The target is Peptidase A2A, retrovirus, from Crocosphaera watsonii.

Target sequence: MPVIIVDHTFLGNKTLDDLSLWVTPITLHNGEKKRTIQMLLDTGAQRTVISFDAQELLNLPTRGESLRGSGITGNSQYMVQNLDRLEIGSIVFSDIEILIGQLPKHFSRYQIDGILGGDILKNLTLILNYPEKRLRIEKQIVSC

Starting minibinder sequence: SEEKVEVKVKMELNTRPVRVKLGYLTKEELEGWLRMFEKAIKGETYYVSEMTYQISKKVAEKLKELIKEMN

Backbone model:
Amino acid sequence: MPVIIVDHTFLGNKTLDDLSLWVTPITLHNGEKKRTIQMLLDTGAQRTVISFDAQELLNLPTRGESLRGSGITGNSQYMVQNLDRLEIGSIVFSDIEILIGQLPKHFSRYQIDGILGGDILKNLTLILNYPEKRLRIEKQIVSC
Amino acid sequence: SEEKVEVKVKMELNTRPVRVKLGYLTKEELEGWLRMFEKAIKGETYYVSEMTYQISKKVAEKLKELIKEMN
């Protein structure tokens, strides 16, 4: 069977002054609500998290199951919600579980409203071009 | 004339493929990038994710090898 690589290349965020923040726009959908937010890429984070501000803009429920998370800001309480769609350029994830919680305080300075974690990144290949500040994201798919 | 080497590093972080490109670099540029990645390793940057820490370790090792080979 043929293998098709779906990819997207982003121009990096030139407002970041060091090597530690790889940030890309991600489009989120909840029903008719649609919002593009900046999300930090972090293969070290197990779960994808969005801010309370993003929750409000997407009209996601303010009540639901909670869980205790670790690894992104220490031990924190997160709300669990279902998101209809998450888009990274042309790469689409449907019906995903997302966490909502407090992000590191300095993220608001850079207007970062989420962390894209290993639950999403496990399906992707990341190509980081440091001199050009370009991020390429590839997903291998099988087409019949 | 300045000698340049191409720097590309392939790795896996938590089983996820990551490729890093630094382009064609002189020895001076290799040393500059090494200092930047070492700051991330030591936690001397504003914020260091686990991803950035692991990338920095592997890239710094490669840069040190290349710099040594150019001596």
């Amino acid at each position: 069977m043929p293998v098709i690589i779906v990819d997207h290349t982003f121009l990096g965020n030139k407002t970041l002054d060091d090597l530690s923040l790889w940030v890309t726009p991600i489009t989120l959908h909840n029903g008719e609500k649609k919002r593009t937010i900046q999300m930090l890429l972090d293969t070290g984070a197990q779960r994808t998290v969005i801010s309370f501000d993003a929750q409000e803009l997407l009209n996601l429920p303010t009540r639901g199951e909670s869980l205790r998370g670790s690894g992104i800001t220490g031990n924190s309480q997160y709300m669990v919600q279902n998101l209809d769609r998450l888009e990274i350029g042309s790469i689409v994830f449907s019906d995903i579980e997302i966490l909502i919680g407090q992000l590191p305080k300095h993220f608001s300075r850079y207007q970062i409203d989420g962390i894209l974690g290993g639950d999403i990144l496990k399906n992707l290949t990341l190509i980081l071009n440091y001199p050009e500040k370009r991020l390429r994201i590839e997903k291998q798919i099988v087409s019949c | 004339s300045e000698e340049k080497v191409e720097v590309k590093v392939k790795m896996e972080l938590n089983t996820r493929p990551v490729r890093v490109k630094l382009g064609y670099l002189t020895k001076e540029e290799l040393e500059g990038w090494l200092r930047m990645f070492e700051k991330a390793i030591k936690g001397e940057t504003y914020y260091v994710s686990e991803m950035t820490y692991q990338i920095s370790k592997k890239v710094a090792e490669k840069l040190k090898e290349l710099i040594k080979e150019m001596n």

All structures and binding outcomes here are computed predictions, and none has been tested by experiment.

The first variant combines V18I and V20M in the binder's second strand, where V18 rests against target L126 and L128, and V20 against target Y130. This form is predicted to grip the target far less tightly than the starting design. No reliable bound arrangement emerges. Both edits add bulk and may crowd a closely fitted surface, though either could be responsible.

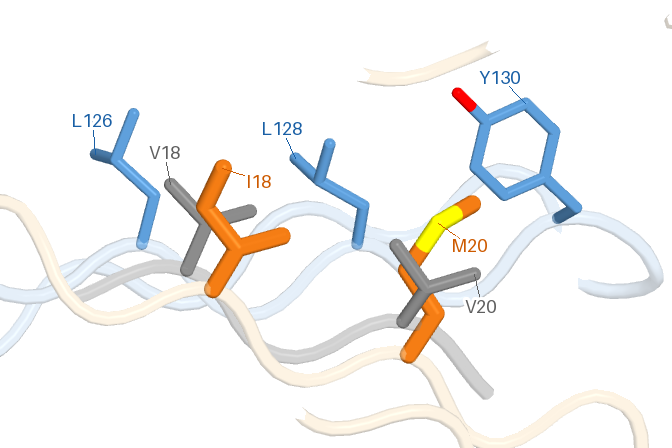
V18I and V20M overlaid on the earlier pose near target L126, L128 and Y130, with old side chains gray, new ones orange and target residues blue. Only one of the repeated predictions is pictured each time, with dashes for its possible hydrogen bonds; the discussion ignores those that don't recur across predictions.

I55V shortens a residue in the binder's second helix that only grazes target L128 and Y130. Compared with the starting design, this variant shows a large loss of predicted affinity and cannot be placed with confidence. Such faint contacts do not explain the loss; I55 may help support the binder's own fold.

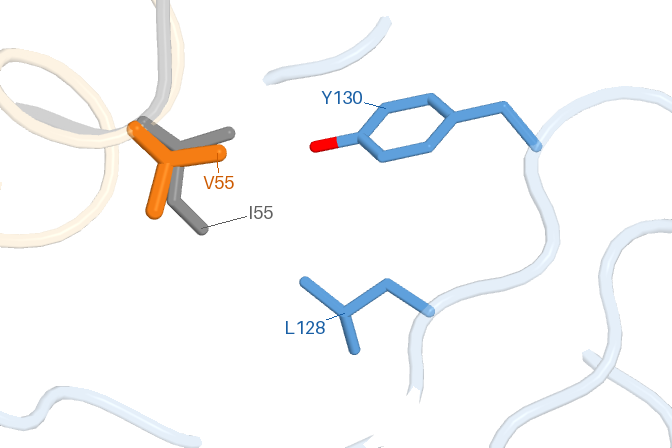
I55V overlaid on the earlier pose, beside target L128 and Y130.

F37D replaces a ring in the binder's first helix that lies against target L19 and Y130. The prediction is that it severely impairs binding, leaving no dependable pose. Aspartate probably removes nonpolar contact while putting a charge where water cannot easily reach it.

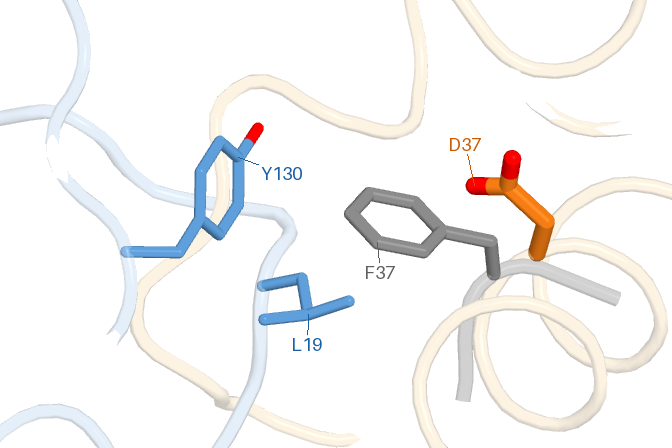
F37D overlaid on the earlier pose, with target L19 and Y130.

The next variant pairs T15G, at a binder loop position with no steady target contact, with M36Y, where the first helix touches target L19. With these edits, modelled binding comes out stronger than for the starting design, and both are carried forward. Binder Y36 now meets target Y130, and binder M51 reaches target L126. Binder W33 and F37 leave target L19, and binder N14 loses its hydrogen bond to target T43. Aromatic packing or a more flexible loop could account for the gain.

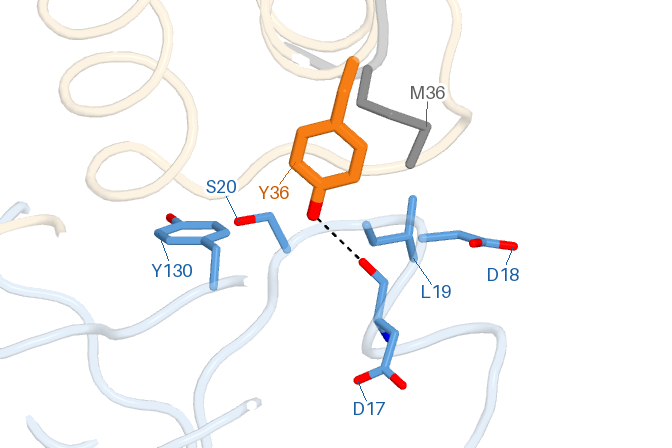
M36Y among target D17, D18, L19, S20 and Y130.

Y47R and M51Y come together. Binder Y47 sits in a loop against target L21, P104, H106 and F107. Binder M51, in the second helix, contacts target W22, L41, D42, T43 and L126, and its backbone hydrogen-bonds to D42. In the prediction, the pair seems to hurt binding badly, and no convincing complex forms. Arginine may suit the ring-rich patch poorly, and a rigid tyrosine may not fit where methionine can bend.

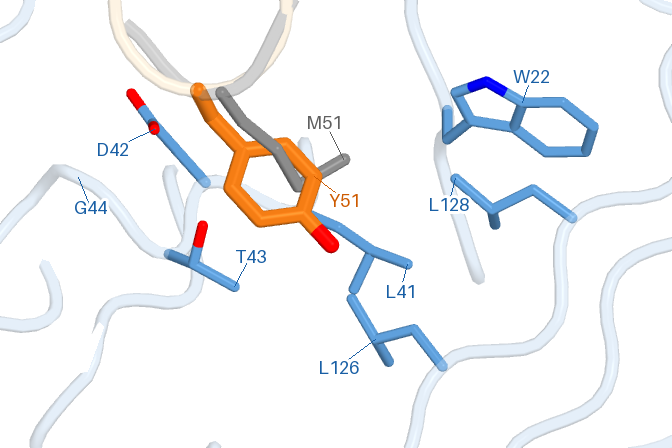
M51Y overlaid on the earlier pose, near target W22, L41, D42, T43 and L126.

R19D and K21D reverse charges on the binder's second strand. These residues pair through their backbones with target L126, L128 and Y130, while lying over target I127 and N129. The computed verdict is that the change strongly destabilizes binding, with no trustworthy pose. Aspartate is a poor strand former and offers little nonpolar surface, so it may undermine the pairing; repulsion from target E138 could contribute.

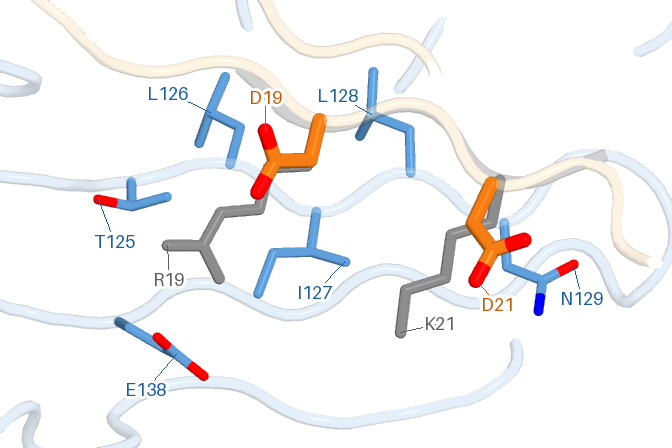
R19D and K21D overlaid on the earlier pose, along target T125 to N129 and E138.

V20W and T52F introduce large rings. Binder V20 touches target Y130, while binder T52, in the second helix, sits against target S20 and hydrogen-bonds to its backbone. This form is expected to hold the target far less tightly than the best design so far. Its placement is uncertain. Crowding is a plausible cause, and phenylalanine also lacks threonine's hydrogen-bonding hydroxyl.

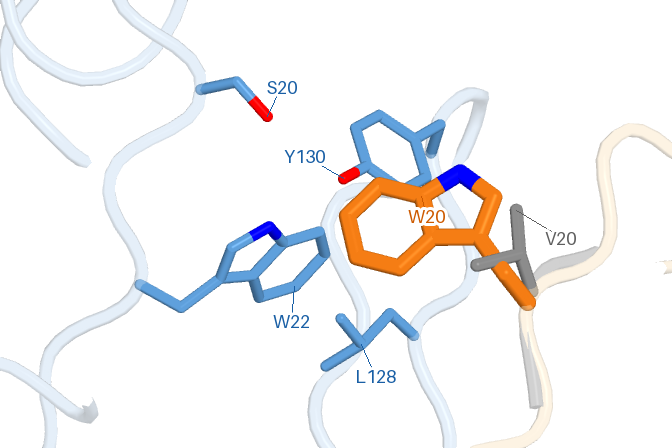
V20W overlaid on the earlier pose, with target S20, W22, L128 and Y130.

K21Y alters the binder strand residue lying over target I127 and N129, and T45I alters a binder loop residue that just brushes target L19. Relative to the best design so far, the binder carrying both shows a gain in predicted affinity, and both are kept. Binder Y21 retains the backbone bonds to target L128 and Y130 and the contact with N129, but leaves I127. Binder I45 settles against target L19. Better cover of that leucine, or tyrosine's preference for strands, may explain the gain; the effects are not separated.

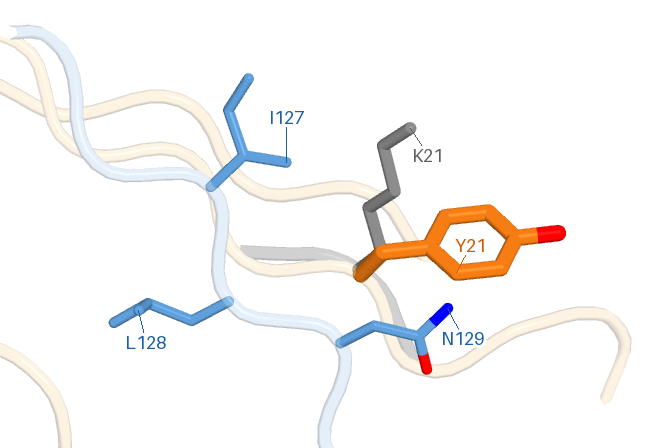
K21Y beside target I127, L128 and N129.

R16V changes the start of the binder's second strand, where arginine contacts target T43, G118 and K122 and hydrogen-bonds to the G118 backbone. The edit is predicted to improve binding and is carried forward. Valine keeps target T43 and engages target L121 and L126. Elsewhere, binder L13 meets target T43, binder N14 trades packing against T43 for a hydrogen bond to its backbone, and binder Y46 reaches target L19. A compact, strand-favoring side chain apparently suits this leucine-lined spot better than a long, charged one.

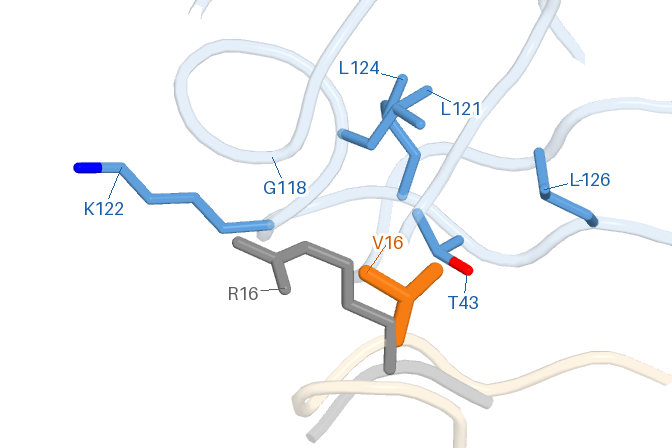
R16V with target T43, G118, L121, K122, L124 and L126.

P17D is tried with M51I. Binder P17, in the second strand, touches target T125 and Q140 and pairs with the L126 backbone; binder M51 spans target L41, D42, T43 and L126. With these edits, computed binding comes out weaker than for the best design so far. Binder D17 adds hydrogen bonds to target T125 and the L124 backbone, and binder G15 adds one to the backbone of target N123. However, binder I51 loses target L41, L126 and the hydrogen bond to D42, and binder V18 loses target L128. The lost packing may outweigh the new polar contacts.

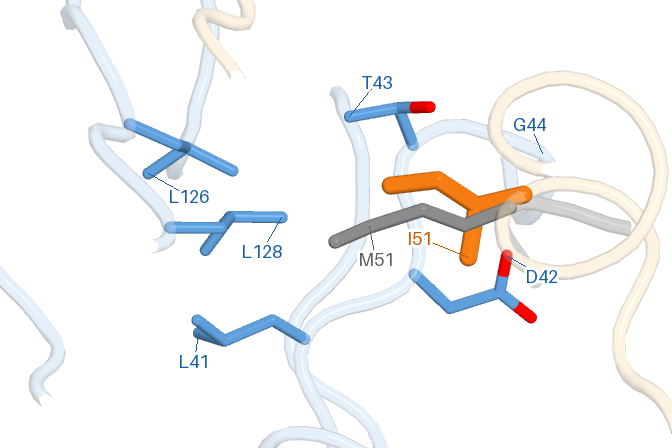
M51I amid target L41, D42, T43, G44, L126 and L128.

N14L replaces the binder loop residue that hydrogen-bonds to the backbone of target T43. As modelled, it seems neutral for binding and is not adopted. Leucine only skims target T43 and G44, which suggests that the hydrogen bond contributes little.

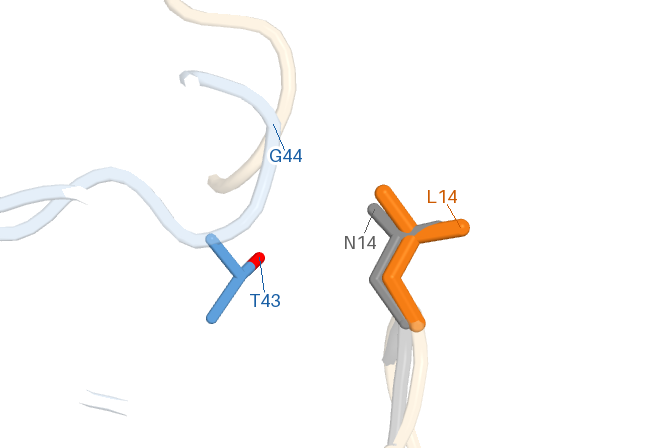
N14L next to target T43 and G44.

Another variant joins Y46S to M51I. Binder Y46, in a loop, touches target L19 and H106 and hydrogen-bonds to target Y110, while binder M51 lies across target L41 to T43 and L126. The predicted effect on binding is destabilizing. Serine hardly reaches target L19, and isoleucine again gives up target L41, L126 and the D42 hydrogen bond, although binder R19 gains a salt bridge with target E138. The recurring losses suggest that isoleucine lacks methionine's reach, but M51I is not tested alone.

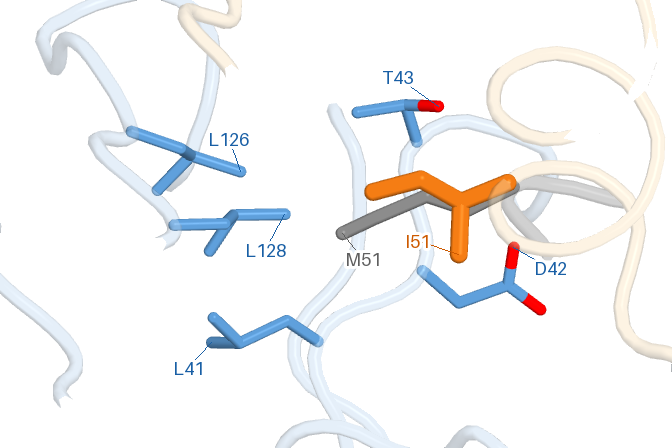
M51I with target L41, D42, T43, L126 and L128.

V20K and I45D put charges at binder positions that contact target Y130 and L19, respectively. This form is predicted to grip the target much less tightly, and no credible bound structure results. Burying either charge against these largely nonpolar side chains would probably be costly, and lysine may also be too long for the space.

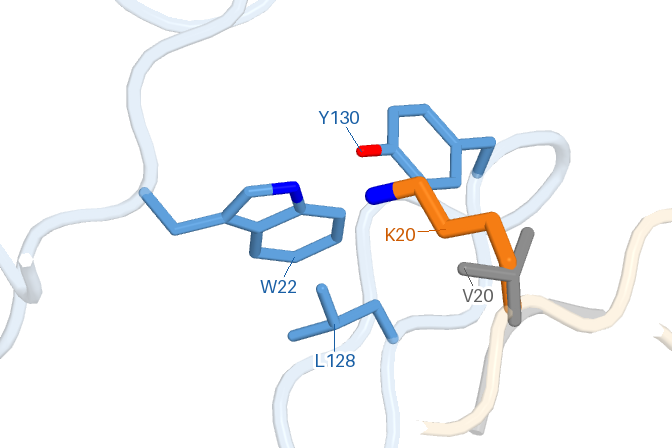
V20K overlaid on the earlier pose, near target W22, L128 and Y130.

Y46Q alone removes the binder ring that meets target L19, H106 and Y110. Against the best design so far, it shows essentially no change in predicted affinity and is not kept. Glutamine makes no lasting contact with the target, so the tyrosine's contacts appear dispensable. That points further toward M51I as the cause of the loss when paired with Y46S.

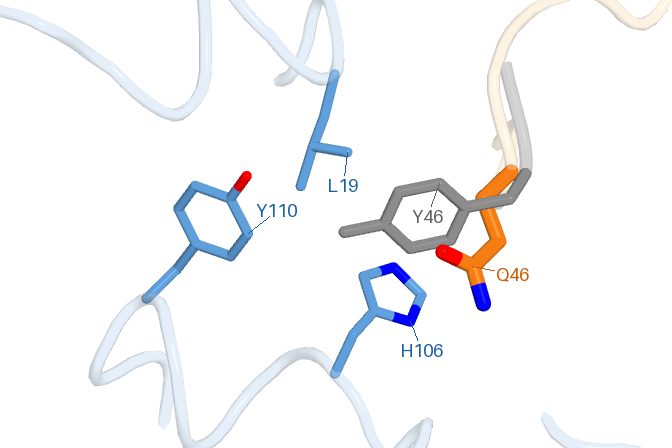
Y46Q beside target L19, H106 and Y110.

Y46Q is then combined with V18E, which changes the binder strand residue resting on target L126 and L128. The pair is expected to impair binding greatly, and the binder finds no well-defined position. Since Y46Q alone is neutral, V18E is the likely cause, presumably because it forces a charge against the target's leucines.

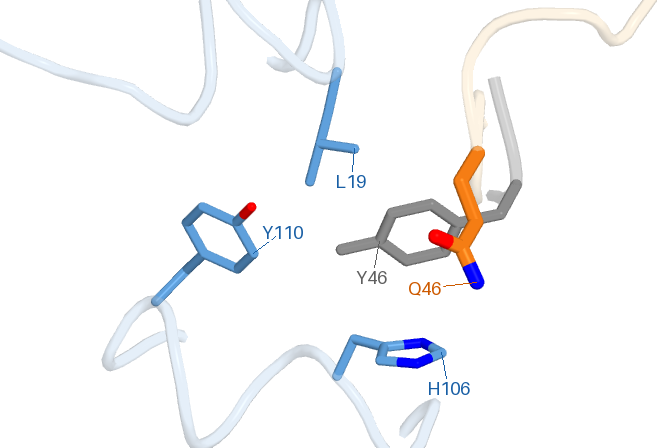
Y46Q overlaid on the earlier pose, with target L19, H106 and Y110.

Y21F removes the hydroxyl from the binder residue lying on target N129, and Y46L replaces the binder ring at target L19, H106 and Y110. With both, modelled binding comes out about equal to the best design so far, which stays unchanged. Binder F21 preserves the backbone pairing and touches target I127 and N129, while binder L46 keeps only target L19. Neither tyrosine's hydroxyl seems essential.

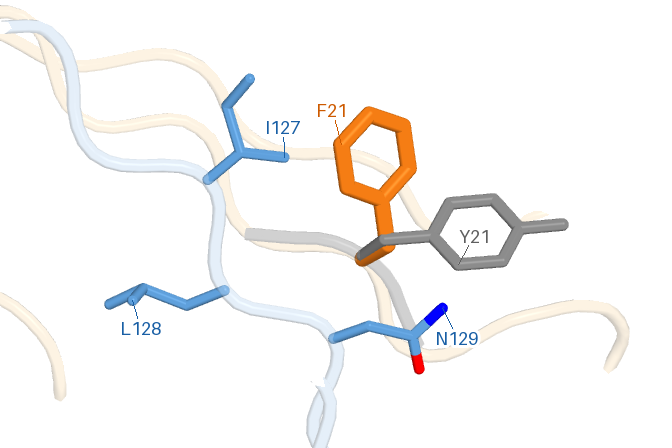
Y21F alongside target I127, L128 and N129.

The best design overall carries T15G, R16V, K21Y, M36Y and T45I. Its predicted binding is far better than that of the starting design, and its interface is modelled with confidence.

Final sequence: SEEKVEVKVKMELNGVPVRVYLGYLTKEELEGWLRYFEKAIKGEIYYVSEMTYQISKKVAEKLKELIKEMN

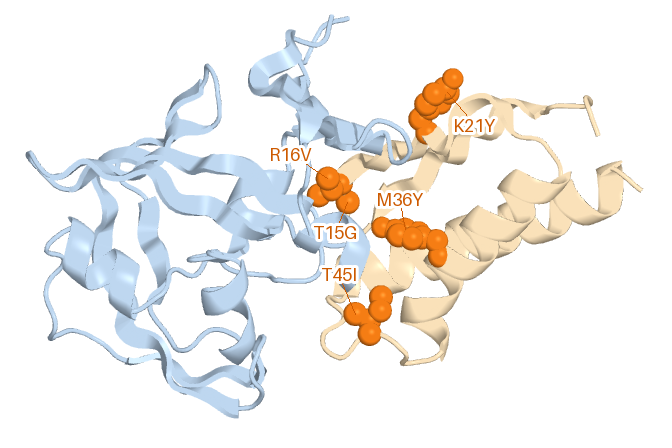
The whole final complex, with the target pale blue, the binder pale orange and side chains that differ from the start as orange spheres.

The predictions favor a binder whose strand, at positions 17 to 21, pairs with the backbone of target L126, L128 and Y130. Compact nonpolar side chains suit that strand, with valine at binder positions 16, 18 and 20 facing target L121, L126, L128 and Y130. Binder position 21 accepts tyrosine or phenylalanine. Binder L22, W33, Y36 and F37 gather around target Y130, and in the final complex Y36 also hydrogen-bonds to target S20 and the backbone of target L16.

Beyond the strand, the favored binder has a nonpolar I45 on target L19, an aromatic Y47 against target L21, P104 and F107, and a flexible M51 reaching target L41 and L126. It also keeps the small, polar T52 at target S20, and I55 despite its scant contact. Several of these preferences rest on paired edits and are less certain than those for binder V16, F37 and I55. Binder positions 14 and 46 appear tolerant of change. The predictions argue against charges at binder positions 18, 20, 37, 45 and 47, aspartates along the pairing strand, extra bulk at 20 and 52, and a branched or aromatic replacement for M51.